# Designing a minibinder for a DUF4351 protein

The target is a DUF4351 domain-containing protein from a Chloroflexota bacterium.

Target sequence: MTVLRESPWYREILEEGLQQGLQQGLQQGLQQGLQQGLQQGLQQGLRQGVVRLLQERFGTANGQMEAIGRDLEAIRDPDLLQDLLVEAARTESLDAFLDRLRSLA

Starting binder sequence: SEKIKDKADDLKDEIDDLKDKVDESDALTDAEKEVLKFFLDGVEKVLDAVEELADDLKDDPTGDVVIASLAETVSPAGLFFKKIVNIYKALTGN

Folding the sequences together gives this model.
Amino acid sequence: MTVLRESPWYREILEEGLQQGLQQGLQQGLQQGLQQGLQQGLQQGLRQGVVRLLQERFGTANGQMEAIGRDLEAIRDPDLLQDLLVEAARTESLDAFLDRLRSLA
Amino acid sequence: SEKIKDKADDLKDEIDDLKDKVDESDALTDAEKEVLKFFLDGVEKVLDAVEELADDLKDDPTGDVVIASLAETVSPAGLFFKKIVNIYKALTGN
């Protein structure tokens, strides 16, 4: 093991191949992970924001918040989630918000 | 690579400006401030990671392809920031 790593042959052949494989894997994983993580993080952040604002305004009915969270997971459109966040901040009642959320299902 | 850092730094400056507006707003509740700052911190962390990776790779001969992929992340981050701005405007009436 150590003798192979110190060989000039090892450094030029295996290190070049390993470096190329790491760069290709890093490139694919980074591109997909950053784009997907950014989109998924925005979606999940908006969903968490909806729940956070509803809990703050209407209290901590835990079973209802878990159900709202599950319904929100079905909504992937960031524009729609953005509208729901603003509605969570402004809705006149929790029931009005739930009627809105049910109409999207 | 230098263009990536300039665009990321410009967006981070806009993020910082909005954080200040959020903190100073009389129209936002504490919970609304918490939610908006959580979003802004998240976008800023993505931009910080992009800049750190681009800096780590700037001297790597094969790094140009990875850096180009990082550059493609800055535009989606800007779109997410714009959604945060729209939420701020909707909540404050601006």

All structures here are computed rather than measured, so read every effect on binding as a prediction.

## Binder helix 2 and the surface around target R52

Where does the binder mutant E32D/L57N/T62N stand relative to its parent, the best design so far?

Result: Far behind in predicted binding, so the starting design remains the parent. Binder E32 grazes target L53 and A89, binder T62 grazes target Q19 and Q23, and binder L57 has no consistent partner. The mutant cannot be placed reliably on the target, which such light contacts do not explain.

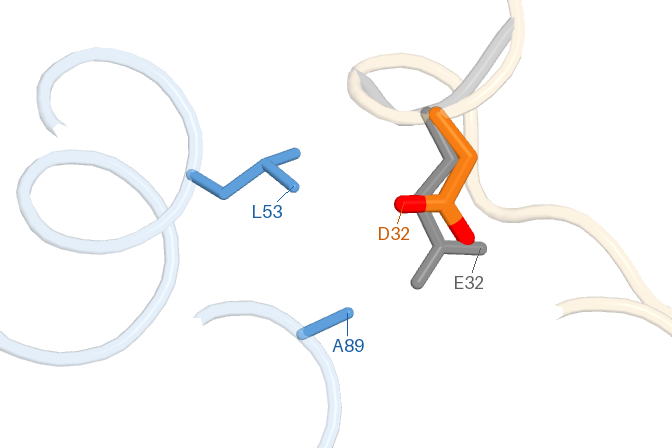
E32D is overlaid on the parent's pose, with the old side chain gray, the new one orange, and target L53 and A89 blue. The close-ups each come from a single predicted structure, whose polar contacts are dashed; the discussion ignores those that don't recur across predictions.

Is predicted binding stronger or weaker for L53Y/V65N/L91Y?

Result: Much weaker, with no dependable bound arrangement. In the parent, binder L53 rests on target L30, binder V65 meets target Q27, and binder L91 skims target V86, A89 and R90. Bulkier or more polar side chains may fit these spots poorly, but no single swap can be blamed.

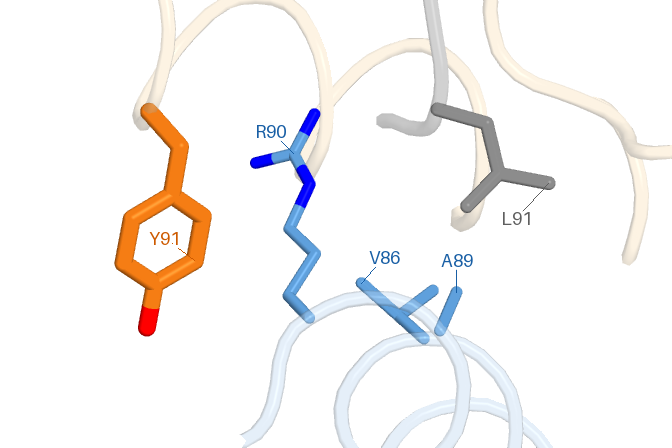
L91Y is overlaid on the parent's pose beside target V86, A89 and R90.

Hypothetically, would A31V with G42H make binding worse or better?

Result: Worse, the prediction says, and the mutant's placement is uncertain. Binder A31 lies against target E56, while binder G42 has no regular contact. Both swaps enlarge small residues on helix 2, so crowding is one possibility.

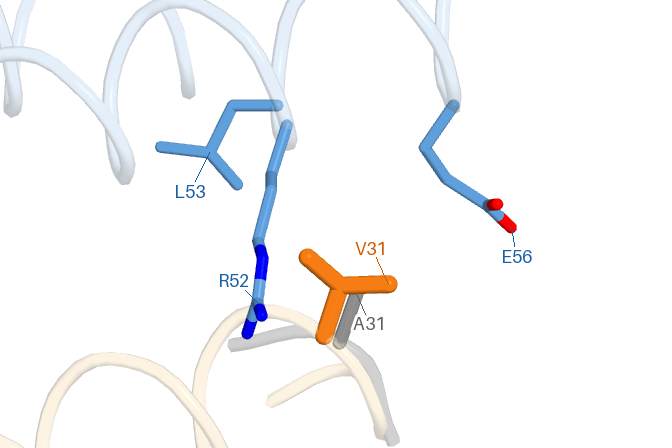
A31V is shown with target R52, L53 and E56.

Can I order E34K/F38Y/D60S without worrying about losing binding?

Result: No, predicted binding drops, and no convincing complex emerges. Binder E34 forms a salt bridge with target R52, an attraction that lysine would plausibly turn into repulsion. The other swaps may contribute, although binder F38 only brushes target G45 and Q48, and binder loop residue D60 has no lasting contact.

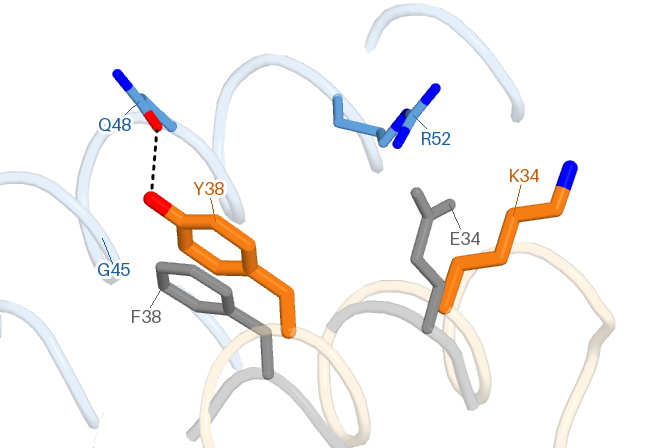
F38Y and E34K appear with target G45, Q48 and R52.

Should E34D with L91F go into the affinity-maturation round?

Result: Optional; predicted binding seems unaffected, and the parent stays. Binder D34, shorter but still acidic, keeps the bridge to target R52. Binder F91 settles against target L53, L85 and A89, but contacts from binder F80 to target Q39 and binder K83 to target P78 disappear, perhaps offsetting that gain.

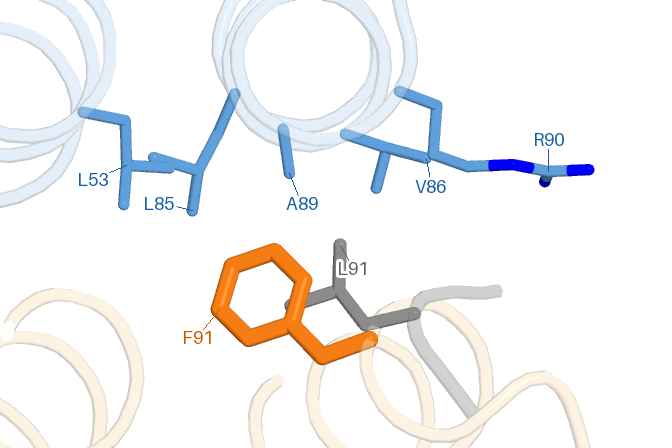
L91F is shown among target L53, L85, V86, A89 and R90.

Is V35E/L53I/L91S tolerated without loss of affinity?

Result: No, predicted affinity falls sharply, leaving no trustworthy pose. Binder V35 nestles among target G49, R52, L53 and L85, a largely nonpolar patch where burying a charge could be costly despite the arginine. Binder L53, against target L30, and the lightly engaged binder L91 also change, so the cause is not isolated.

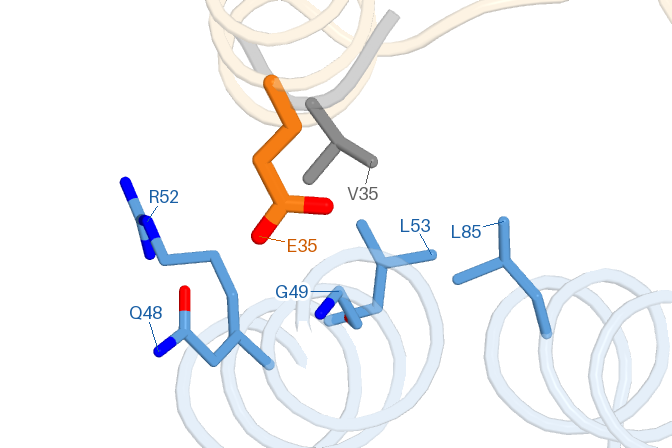
V35E is overlaid on the parent's pose with target Q48, G49, R52, L53 and L85.

Where does E34D/F38E/L57T stand relative to the parent?

Result: Ahead in predicted binding, and it becomes the new parent. Binder E38 replaces a scarcely engaged ring with a salt bridge to target R52, which binder D34 also bridges. Binder position 57 still has no regular partner, while binder V35 loses target L85 and binder K83 loses target P78. Since E34D appeared earlier without a gain, the second acid is a likely explanation, though it is not tested alone.

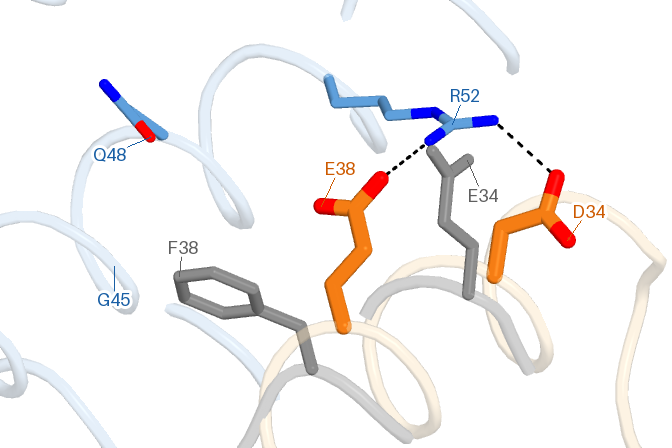
F38E and E34D are shown with target G45, Q48 and R52.

## The middle of the interface and its flanks

Which word fits the predicted binding of F39Q/A90K/L91Y, stronger or weaker?

Result: Weaker by a wide margin, with no clear docking position. Binder F39 covers target G45, L46 and L85, while binder A90 and L91 touch target V86. Binder L91 also meets target R90 and makes a backbone hydrogen bond to it. Adding polar or charged groups probably suits these mostly greasy surfaces badly.

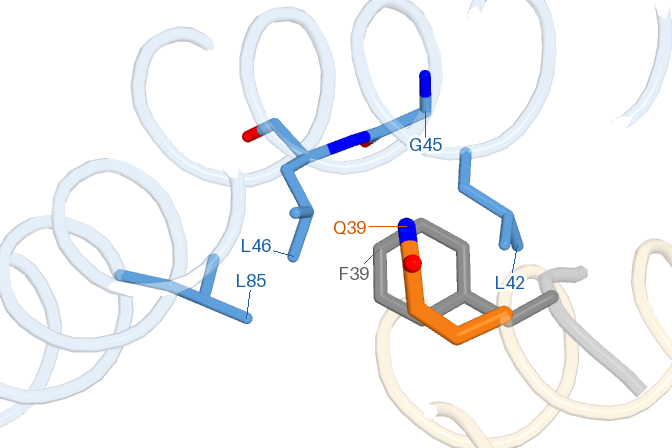
F39Q appears with target L42, G45, L46 and L85.

Would G42H alone make binding worse or better?

Result: Far worse in the prediction, and the complex is no longer well defined. Binder G42 has no consistent target contact to lose, so the trouble may be finding room for a histidine ring in this parent's arrangement.

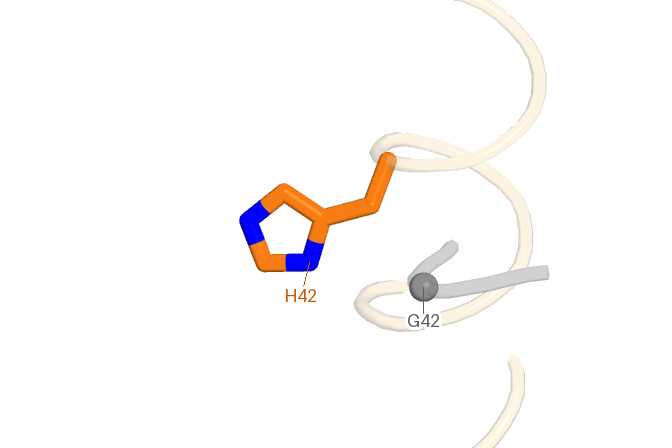
G42H is overlaid on the parent's pose, with no target residue near enough to draw.

Can I order E38P with E72Q and expect to keep binding?

Result: No, binding is predicted to drop steeply, and the mutant finds no reliable pose. Proline removes the acid that bridges binder position 38 to target R52, and it lacks the backbone NH that helps hold a helix together. Distortion of helix 2 seems a likelier cause than changing binder E72, which only grazes target Q31.

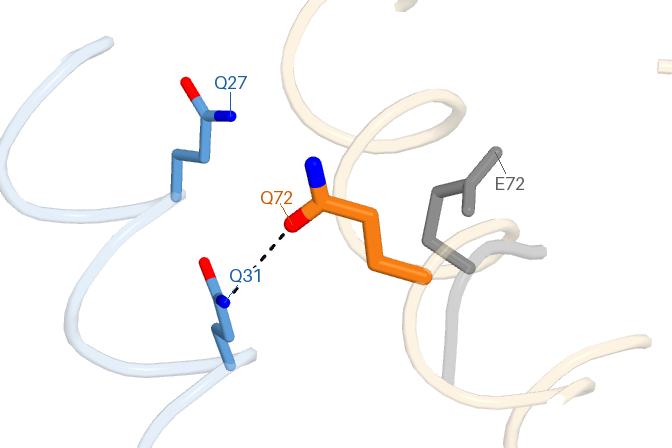
E72Q is shown with target Q27 and Q31.

Does A49G with E72Q belong in the affinity-maturation round?

Result: Yes; it seems to boost predicted binding, and both swaps carry forward. Neither new residue holds a consistent target contact here, although binder S69 now reaches target L30. The contacts do not readily explain the gain, but it strengthens the suspicion that proline hurt the previous mutant.

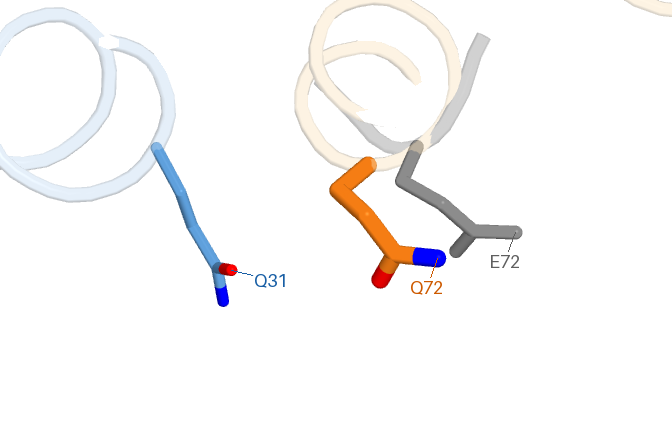
E72Q appears beside target Q31.

Is F39L tolerated without loss of affinity?

Result: Yes, and predicted affinity even improves, making this mutant the parent. Binder L39 keeps the contacts with target G45 and L46 and gives up target L85. This lone swap earns the credit, perhaps because a smaller hydrophobic side chain lets the helices sit together more comfortably.

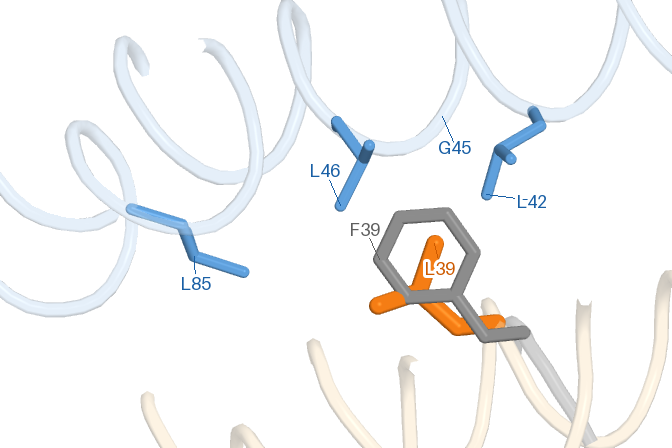
F39L is shown with target L42, G45, L46 and L85.

Where does T73V/F80W stand against the parent?

Result: About level in predicted binding, so neither swap is kept. Binder F80 rests on target L42, whereas W80 also reaches target L38, Q39, Q43, L46 and P78. Binder V73 firms up a contact with target L34, and binder Q72 and P76 gain contacts around target Q31 and Q35. Touching more of the target need not improve a design.

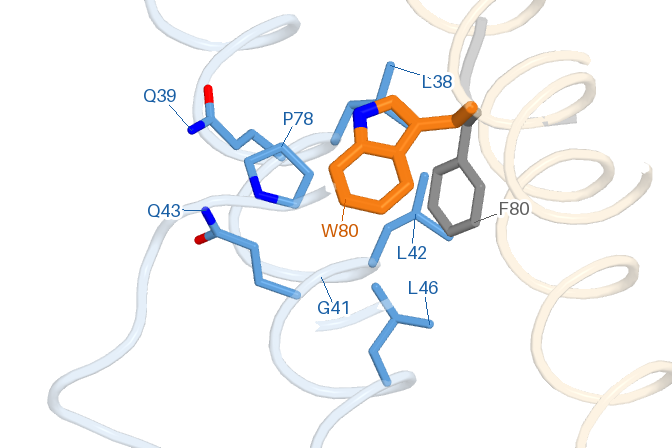
F80W appears among target L38, Q39, G41, L42, Q43, L46 and P78.

## The two ends of the interface

Is E32K/V65G/Q72G expected to be a stronger or weaker binder?

Result: A much weaker one. Binder E32 touches target L53 and bridges to target R90, whereas K32 meets target A89 and bonds to its backbone. Binder G65 loses valine's packing against target Q23 and Q27, and binder G72 lacks a hydrogen bond to target Q31 that the parent shows in this comparison. Charge reversal and helix-loosening glycines could both outweigh the contacts gained elsewhere.

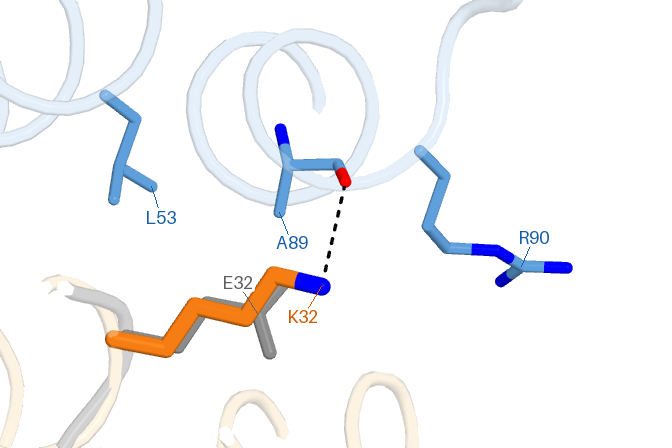
E32K is shown with target L53, A89 and R90.

Hypothetically, would D34N/V66Y/L91F leave binding worse or better?

Result: Worse, as modelled. Neutral binder N34 loses the salt bridge to target R52, while binder Y66 meets target L30 just as valine does. Binder F91 spreads over target L53, L85, V86 and A89 but lacks the backbone bond to target R90, and binder E32 and V35 lose target L53 and R52, respectively. The missing charge is one plausible cause.

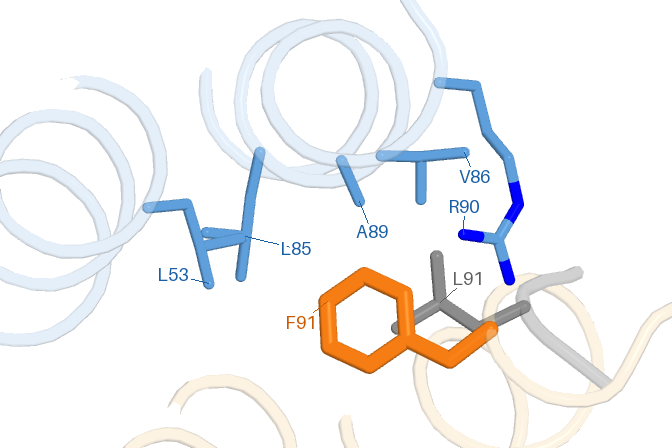
L91F appears with target L53, L85, V86, A89 and R90.

Can I order L53I with A90G without risking binding?

Result: No, computed binding drops. Binder position 53 has no regular contact before or after, but removing binder A90's methyl group leaves only a glancing touch on target V86. Binder T62 also loses target L26. Reduced packing or a looser helix could be responsible, though L53I cannot be cleared.

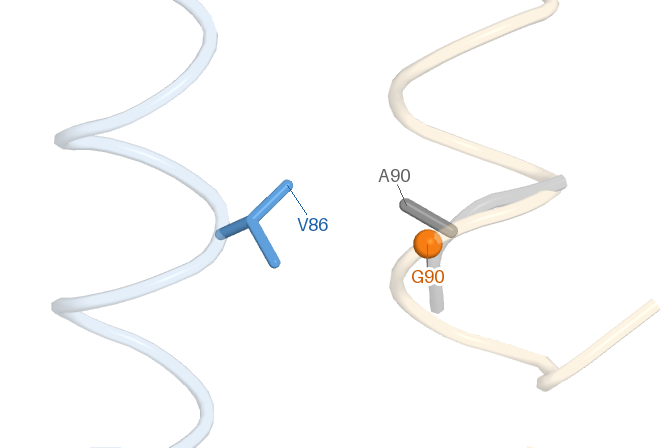
A90G is shown beside target V86.

Should P61L/A77E/A90L join the affinity-maturation round?

Result: Optional; predicted binding is about the same, and the parent is retained. Binder L61 reaches target Q19 and Q23, binder E77 gives up a faint contact with target L38, and binder L90 rests on target V86 as alanine does. Binder E32 and L79 pick up target A89 and L38, respectively, without a net benefit.

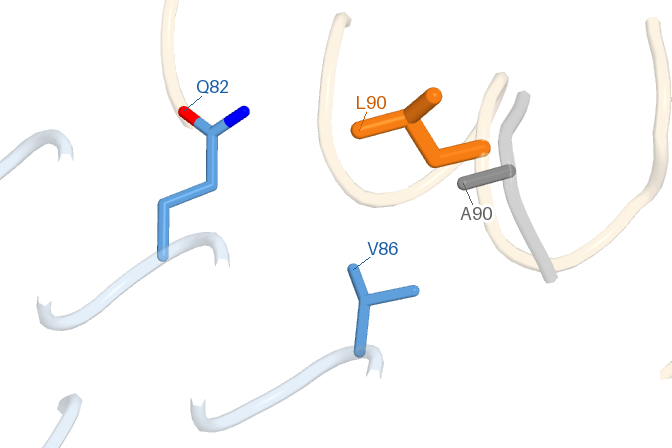
A90L appears with target Q82 and V86.

## Along the target's glutamine-rich helix

Is G42H/S69G/P76E tolerated without loss of affinity?

Result: Yes, and modelled affinity improves, so this mutant becomes the parent. Binder H42 lies against target L38 and G41 and hydrogen-bonds to the backbone of target G37 and L38. Binder G69 makes a backbone bond to target Q31, replacing serine's contact with target L30. Binder E76 bonds to target Q35 and Q39, where proline only skims target L38.

Binder L53 also gains target Q27, L30 and Q31, while binder V65 and T62 lose earlier contacts. This suggests that the companion swaps shift the fit enough to admit a histidine that was harmful alone, although the parent has also changed since that test.

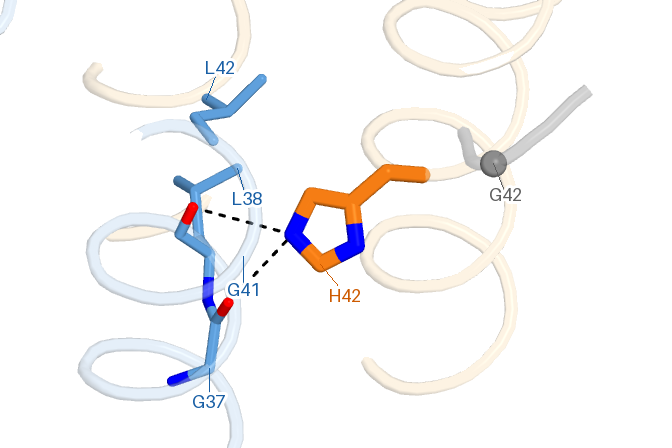
G42H is shown with target G37, L38, G41 and L42.

Where does E38D/E76Q stand relative to the parent?

Result: Roughly level in predicted binding, so the parent stays. Binder D38 loses the bridge to target R52, binder Q76 loses the bonds to target Q35 and Q39, and binder T62 no longer rests against target Q24. The contacts do not explain the tie, which cautions against calling any of these interactions essential.

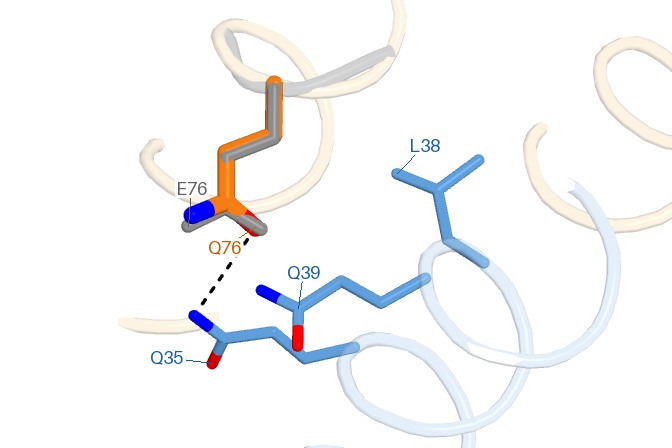
E76Q appears with target Q35, L38 and Q39.

## The interface as a whole

The best design carries E34D, F38E, F39L, G42H, A49G, L57T, S69G, E72Q and P76E. Its interface is modelled with confidence, and its predicted binding is far better than the starting design's.

Final binder sequence: SEKIKDKADDLKDEIDDLKDKVDESDALTDAEKDVLKELLDHVEKVLDGVEELADDTKDDPTGDVVIAGLAQTVSEAGLFFKKIVNIYKALTGN

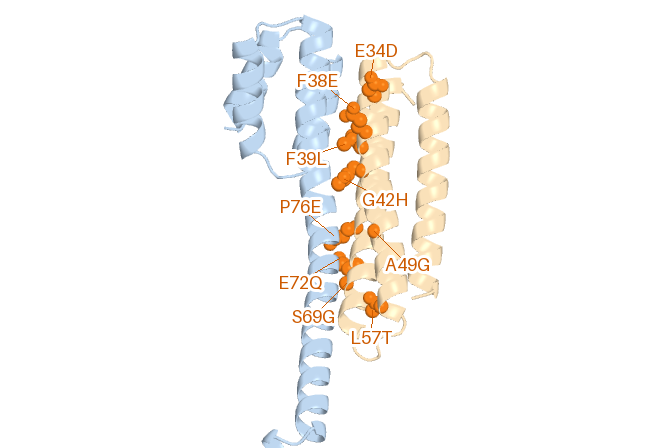
The final complex shows the target in pale blue and the binder in pale orange, with side chains that differ from the start as orange spheres.

What does this target want from a binder? The predictions favor a hydrophobic face spanning two helices. On binder helix 2, V35 meets target G49, L53 and L85, and V46 meets target L38. At binder position 39, leucine is preferred over phenylalanine against target G45 and L46. On binder helix 3, F80 covers target L38 and L42, I87 covers target L85 and V86, and position 90 appears to accept alanine or leucine against target V86.

Around that face, the predictions favor complementary polar groups: acidic side chains at binder positions 34 and 38 near target R52, though both bridges need not form, and binder K83 opposite target D79. Binder H42 reaches the target backbone, but is favored only in designs that also carry G69 and a polar glutamate or glutamine at position 76.

The predictions argue against introducing that histidine alone. More tentatively, because the swaps come in groups, they disfavor lysine at binder positions 32 and 34, losing the charge at 34, polar side chains at 35 and 39, proline at 38, glycine or lysine at 90, and tyrosine or serine at 91. Extra bulk at binder positions 80 and 91 adds contacts without an evident gain in predicted binding.